# Reading the interface between a nanobody and a thioesterase

The nanobody covers a patch of a Pseudomonadota thioesterase made of a helical face and the strands beside it, where hydrophobic side chains mingle with polar and acidic ones.

Target sequence: MGHMNVMYYINFFDQASCHALSACGYKWTEMGDQNMGFADVKHTVEYKGEQKVGSPIVVESCVTRRGRTSLTLKHRMTNAETGELAATMEVITIHFDLAARKPVPLREDTIELIDSLLVENPED

Starting nanobody: QVQLQESGGGSVQAGGSLTLSCAASGYTDSINNMGWFRQAPGKENEGVAAISSRFGTTTYADSVKGRFTISRDNAKDTVYLRMNSLKPEDTAIYYCASQNPGSPDGSIPDYWGQGTQVTVSS

Computed backbone of the complex, before any changes:
Amino acid sequence: MGHMNVMYYINFFDQASCHALSACGYKWTEMGDQNMGFADVKHTVEYKGEQKVGSPIVVESCVTRRGRTSLTLKHRMTNAETGELAATMEVITIHFDLAARKPVPLREDTIELIDSLLVENPED
Amino acid sequence: QVQLQESGGGSVQAGGSLTLSCAASGYTDSINNMGWFRQAPGKENEGVAAISSRFGTTTYADSVKGRFTISRDNAKDTVYLRMNSLKPEDTAIYYCASQNPGSPDGSIPDYWGQGTQVTVSS
Repeated sequence: MGHMNVMYYINFFDQASCHALSACGYKWTEMGDQNMGFADVKHTVEYKGEQKVGSPIVVESCVTRRGRTSLTLKHRMTNAETGELAATMEVITIHFDLAARKPVPLREDTIELIDSLLVENPED
Repeated sequence: QVQLQESGGGSVQAGGSLTLSCAASGYTDSINNMGWFRQAPGKENEGVAAISSRFGTTTYADSVKGRFTISRDNAKDTVYLRMNSLKPEDTAIYYCASQNPGSPDGSIPDYWGQGTQVTVSS
């Protein structure tokens, strides 16, 4: 049984971002219907320990910063059997109008929710 | 169906740079996740870099982190692997790969290109 490769990590982190954005009021299917989306502009990934394929993986996410058009997310990937920290990712993602191909402000109706979810100084 | 065509391989001296391209076609929906894999002689296939279709999230193998950059040009349906500070250990056949929507997480990619040779001499 091999160890997780880059496609495995990208699948987990991409899905984690989808969940975090949904919690912030940005559901994937609704954004698609409105020709809106998010685009990642920076990633900082730290690999803390190899995991075998098939390991029970949990990713926990938080929002660490809100800008006018952007969110900073932090994902922590752990092995649910061992408790081992497998990887972390910090991502800066931009709210985007797909038709105009331009960054746009976060929706006004999501600001209070996003601010209520902010986590200062997440676990290092 | 989905077709992946790599280009940009070749020979280069250690410390040099190359950029690989992967043109994708045949998708009826959004391209899911894409990545680059490599296989050196006598070695197992190794995932090098991946990029997600939804948000453009990227990951890299530790052996190439800081030296290689994966990117996507949505206007051209093309994924790039920019390789800097190349080492003889980077010598391999590099394959573009794509994962179909709905595939299990961490599974082997569903579609593969034909491969392009990268040779780095000392």

Residues are numbered sequentially along each chain, without an antibody numbering scheme. All structures and binding effects here are computed, and none has been tested experimentally. Each mutant is built from and compared with the parent sequence, meaning the best design so far. Substitutions are always in the nanobody.

## The helical face around target Ile10

The predicted effect of p.Asn33Asp + p.Thr59Ser on affinity is detrimental. In CDR1, Asn33 packs against target Ile10 and hydrogen-bonds to Asn11, while Asp keeps only the packing. In CDR2, Ser59 gives up threonine's contacts with target Tyr9, Ile10 and the Val6 backbone, instead touching Val6 and hydrogen-bonding to Tyr47. Either substitution could be responsible, and neither is kept.

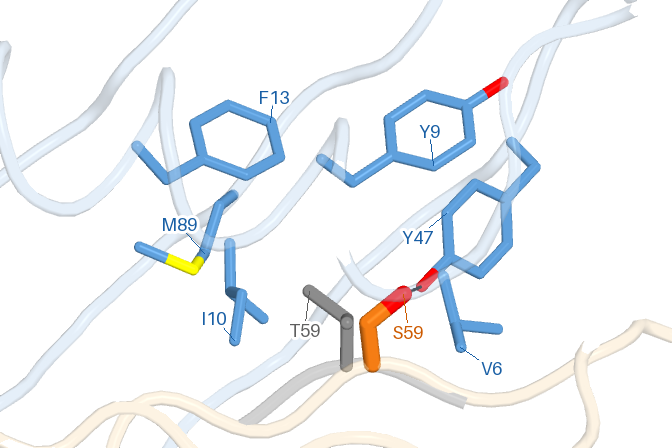
The p.Thr59Ser substitution near target Val6, Tyr9, Ile10 and Tyr47, with the old side chain gray, the new one orange and target residues blue. In every panel, a dashed line is a polar contact in that particular model; the discussion ignores those that don't recur across predictions.

Against the parent sequence, p.Thr59Leu has a large advantage in predicted binding. Leucine cannot make threonine's hydrogen bond to the target Val6 backbone, but it packs against Val6 and Val45 as well as Tyr9 and Ile10. Covering this hydrophobic patch appears to be worth more than the polar contact. This mutant becomes the parent sequence.

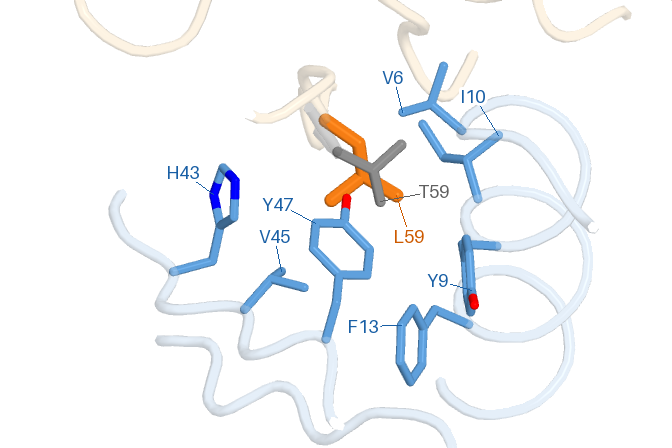
The p.Thr59Leu substitution among target Val6, Tyr9, Ile10 and Val45.

With p.Ala50Leu, predicted binding goes down sharply. Ala50 of CDR2 sits against target Val6, Met7 and Ile10, and with leucine there the complex cannot be modeled reliably. The neighbors are hydrophobic, but a methyl group probably already fills the available space.

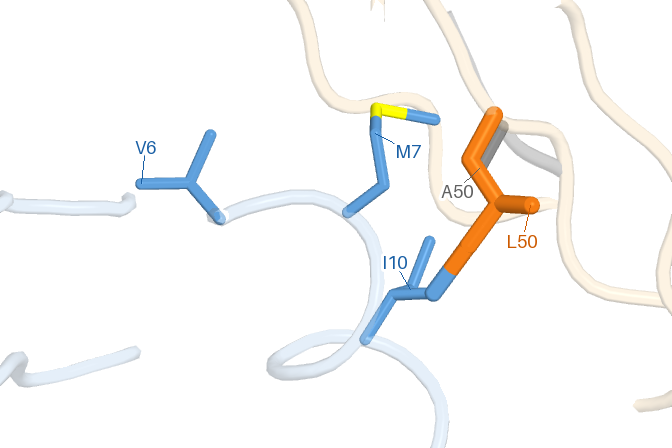
The p.Ala50Leu substitution beside target Val6, Met7 and Ile10.

## Target Asp14 and its helical neighbors

For p.Ser52Leu, the predicted outcome is a large loss of affinity. Ser52 of CDR2 touches target Ile10 and hydrogen-bonds to Asp14. The mutant has no dependable binding geometry, perhaps because leucine crowds the carboxylate while offering it no hydrogen bond.

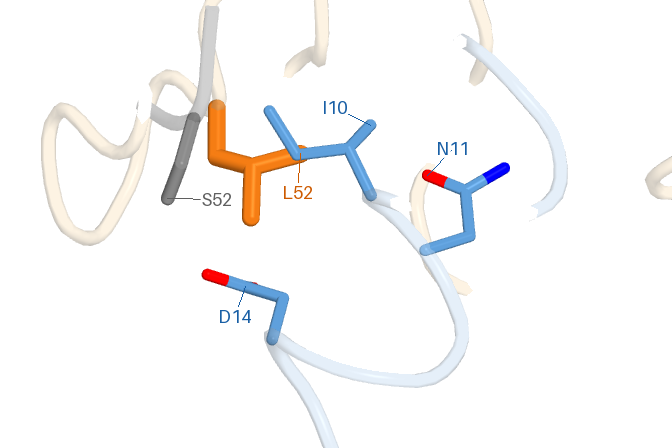
The p.Ser52Leu substitution, overlaid on the parent's pose, near target Ile10, Asn11 and Asp14.

The expected effect of p.Ser52Asp on affinity is strongly detrimental. Aspartate still touches target Ile10, but it replaces the hydrogen bond to Asp14 with a nearby negative charge, and nanobody Arg54 stops packing on Asp14. Repulsion between the carboxylates is the likely cause.

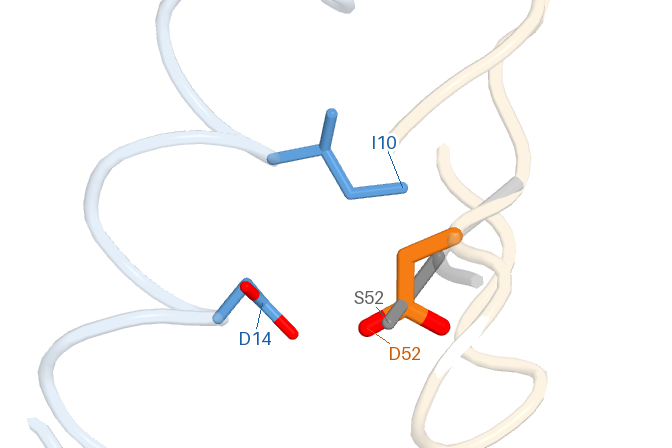
The p.Ser52Asp substitution beside target Ile10 and Asp14.

Between p.Met34Ile + p.Ser52Asn and the parent sequence, the predicted advantage goes to the mutant. Residue 34 of CDR1 only grazes target Met7 in either form. Asn52 keeps serine's Ile10 contact and hydrogen bond to Asp14, and also packs against Asp14. Elsewhere, nanobody Asn32 and Ser107 gain hydrogen bonds to target Asp14 and Asn11, respectively, and nanobody Asn33 reaches Met7, although Ala50 and Leu59 lose some packing. A neutral amide plausibly suits the acid, but the substitutions are not tested separately, so neither can take the credit. Both are carried forward.

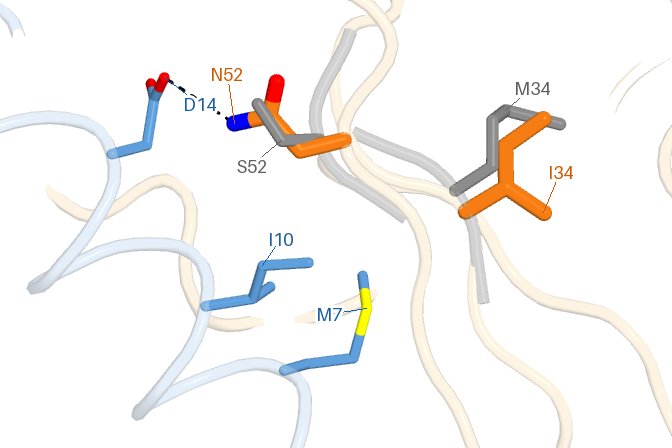
The p.Met34Ile + p.Ser52Asn substitutions with target Met7, Ile10 and Asp14.

When p.Asn33Asp is made alone, predicted binding drops steeply. Asn33 rests on target Met7 and Ile10, whereas aspartate hardly reaches them, and the new hydrogen bonds from nanobody Asn32 and Ser107 disappear. A charge may be costly beside these nonpolar residues and near target Asp14. This fits the earlier double mutant without proving that its Ser59 is harmless.

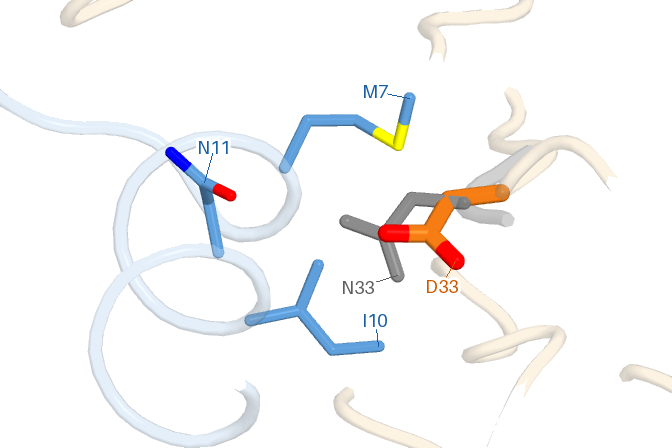
The p.Asn33Asp substitution near target Met7, Ile10 and Asn11.

The predicted outcome of p.Asn52Arg is a large loss of affinity. A positive charge might seem a natural partner for target Asp14, yet no credible complex emerges. Asn52 already fits against Ile10 and Asp14, so arginine may be too long.

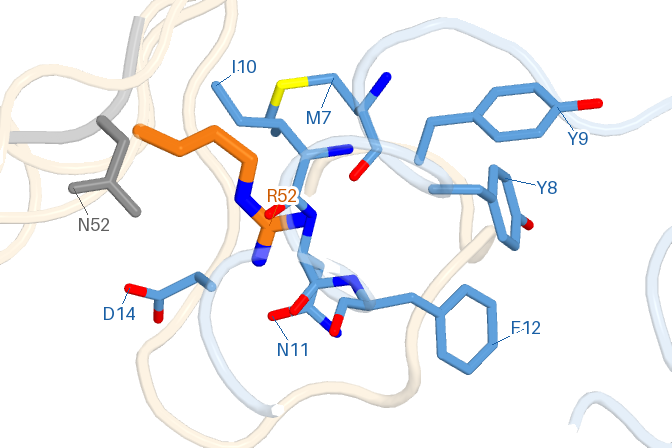
The p.Asn52Arg substitution, overlaid on the parent's pose, near target Ile10, Asn11 and Asp14.

The effect of p.Asn52Lys on computed affinity is strongly detrimental. Lysine also leaves the docking uncertain, so there are no contacts to compare with those of asparagine. Taken together, the mutants suggest that position 52 needs a compact, uncharged hydrogen-bond donor.

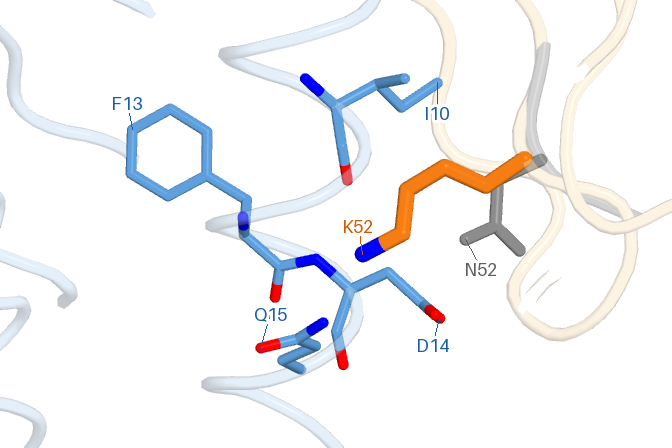
The p.Asn52Lys substitution, overlaid on the parent's pose, near target Ile10, Phe13, Asp14 and Gln15.

## Where the helical face meets the strands

Compared with the parent sequence, p.Thr57Arg has the advantage in predicted binding. Thr57 of CDR2 packs on target Ile10, His43 and Met89 and hydrogen-bonds to Asp40. Arginine lets go of Ile10 but keeps His43 and Met89, forms a salt bridge with Asp40, and hydrogen-bonds to Ser17 and the Phe13 backbone. This site appears to have both the room and the partners for a guanidinium group, which links helix to strand. The substitution joins the parent sequence.

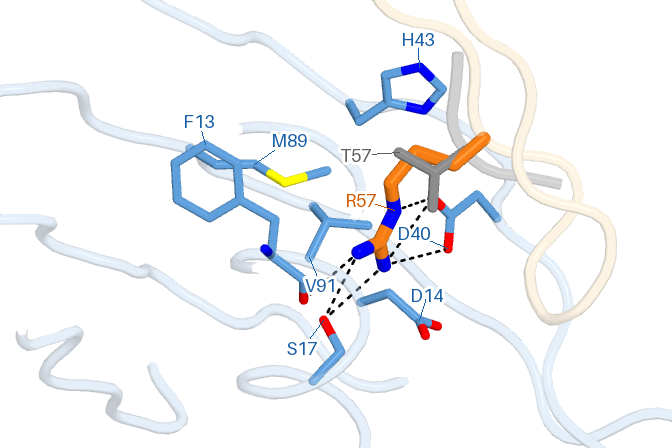
The p.Thr57Arg substitution among target Phe13, Ser17, Asp40, His43 and Met89.

With p.Leu59Tyr, modeled binding falls sharply. Tyrosine touches target Val6 and Ile10 but loses leucine's packing on Tyr9 and Val45. The backbone of neighboring nanobody Tyr60 also loses its hydrogen bond to target Tyr47. The large, rigid ring seems to disturb a patch that leucine fits.

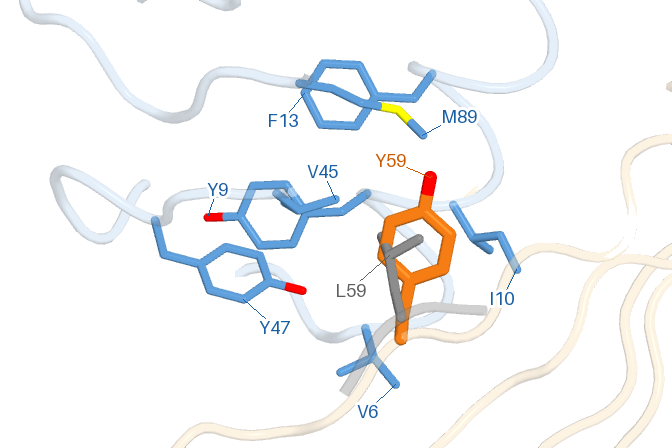
The p.Leu59Tyr substitution near target Val6, Tyr9, Ile10, Val45 and Tyr47.

For p.Phe55Tyr, the prediction is a large loss of affinity. Phe55 of CDR2 nestles among target Asp14, Ser17, Cys18, Leu21, Trp28 and Phe38, while its backbone hydrogen-bonds to that of Asp40. With tyrosine, no trustworthy arrangement is found. The largely hydrophobic pocket probably lacks space or a partner for the added hydroxyl.

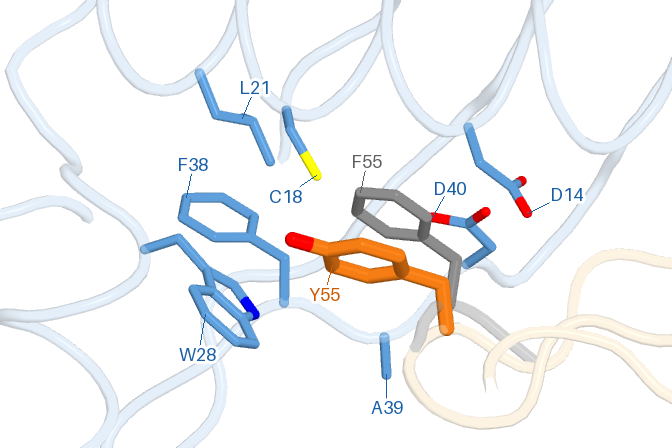
The p.Phe55Tyr substitution with target Cys18, Leu21, Trp28, Phe38 and Asp40.

Essentially no effect on affinity is expected from p.Gly56Asp. Gly56 of CDR2 only brushes target His43, and aspartate makes similarly marginal contact with His43 and Asp40. The charge is presumably too peripheral to matter much. The parent sequence keeps glycine.

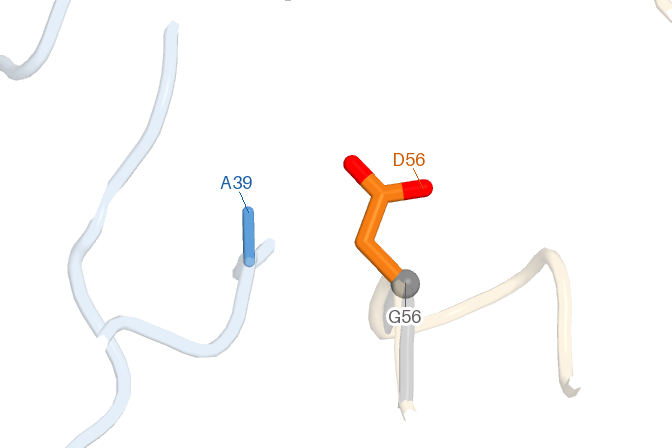
The p.Gly56Asp substitution near target Ala39.

Between p.Phe55Arg + p.Arg57Ile and the parent sequence, predicted binding strongly favors the parent. Arg55 forms a salt bridge with target Asp40 but abandons Cys18, Leu21, Trp28 and Phe38, along with the backbone hydrogen bond. Ile57 packs on target Ile10, Phe13, Asp14, His43 and Met89 but makes none of arginine's polar contacts. Moving the salt bridge evidently does not compensate, though the blame cannot be divided between the substitutions.

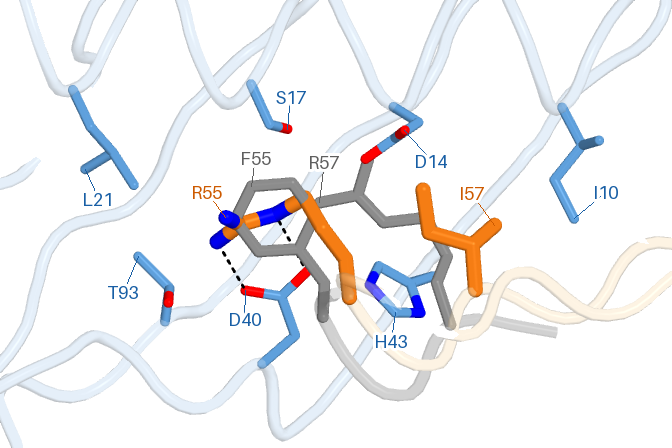
The p.Phe55Arg + p.Arg57Ile substitutions near target Asp14, Ser17, Leu21, Asp40 and His43.

With p.Arg54Ile, predicted binding goes down greatly. Arg54 of CDR2 lies against target Asp14, Cys18 and Trp28 and forms a salt bridge with Asp14. Isoleucine retains only Trp28, and nanobody Asn32 loses its hydrogen bond to Asp14. Nanobody Arg57 picks up a salt bridge to that acid, which apparently cannot replace the combined packing and charge of Arg54.

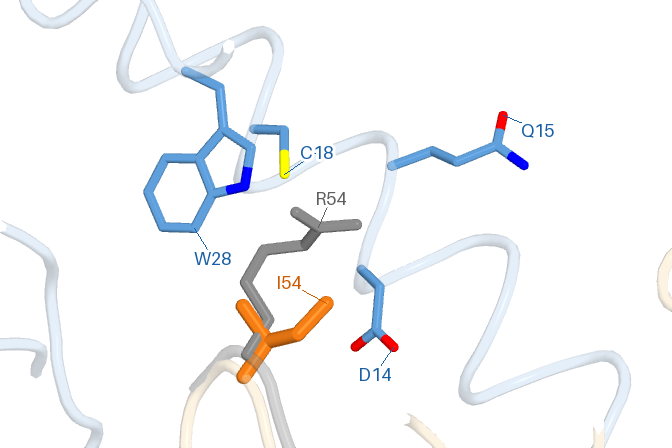
The p.Arg54Ile substitution near target Asp14, Gln15, Cys18 and Trp28.

## The interface as a whole

The best design carries p.Met34Ile + p.Ser52Asn + p.Thr57Arg + p.Thr59Leu. Its interface is modeled with confidence, and its predicted binding is far better than that of the starting nanobody.

Final nanobody: QVQLQESGGGSVQAGGSLTLSCAASGYTDSINNIGWFRQAPGKENEGVAAINSRFGRTLYADSVKGRFTISRDNAKDTVYLRMNSLKPEDTAIYYCASQNPGSPDGSIPDYWGQGTQVTVSS

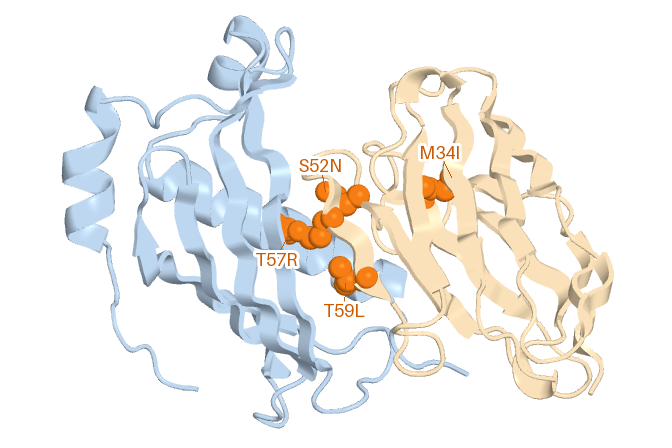
The final complex, with the target pale blue, the nanobody pale orange and side chains that differ from the start as orange spheres.

The predictions favor an interface carried mainly by CDR2, with hydrophobic residues matched to the space available. That means a small Ala50 against target Val6 and Ile10, an aliphatic Leu59 on target Tyr9, Ile10 and Val45, and Phe55 in the pocket lined by target Cys18, Leu21, Trp28 and Phe38. Enlarging these nanobody residues is disfavored in each case tried.

The target's acids are best met by Arg54 at Asp14 and Arg57 at Asp40, with a compact, neutral donor such as asparagine at position 52. The models argue against aspartate at nanobody positions 33 and 52, leucine or long cations at 52, and isoleucine at 54, while position 56 tolerates an acid without benefit. On this surface, complementary charge appears to help only where the side chain also fits.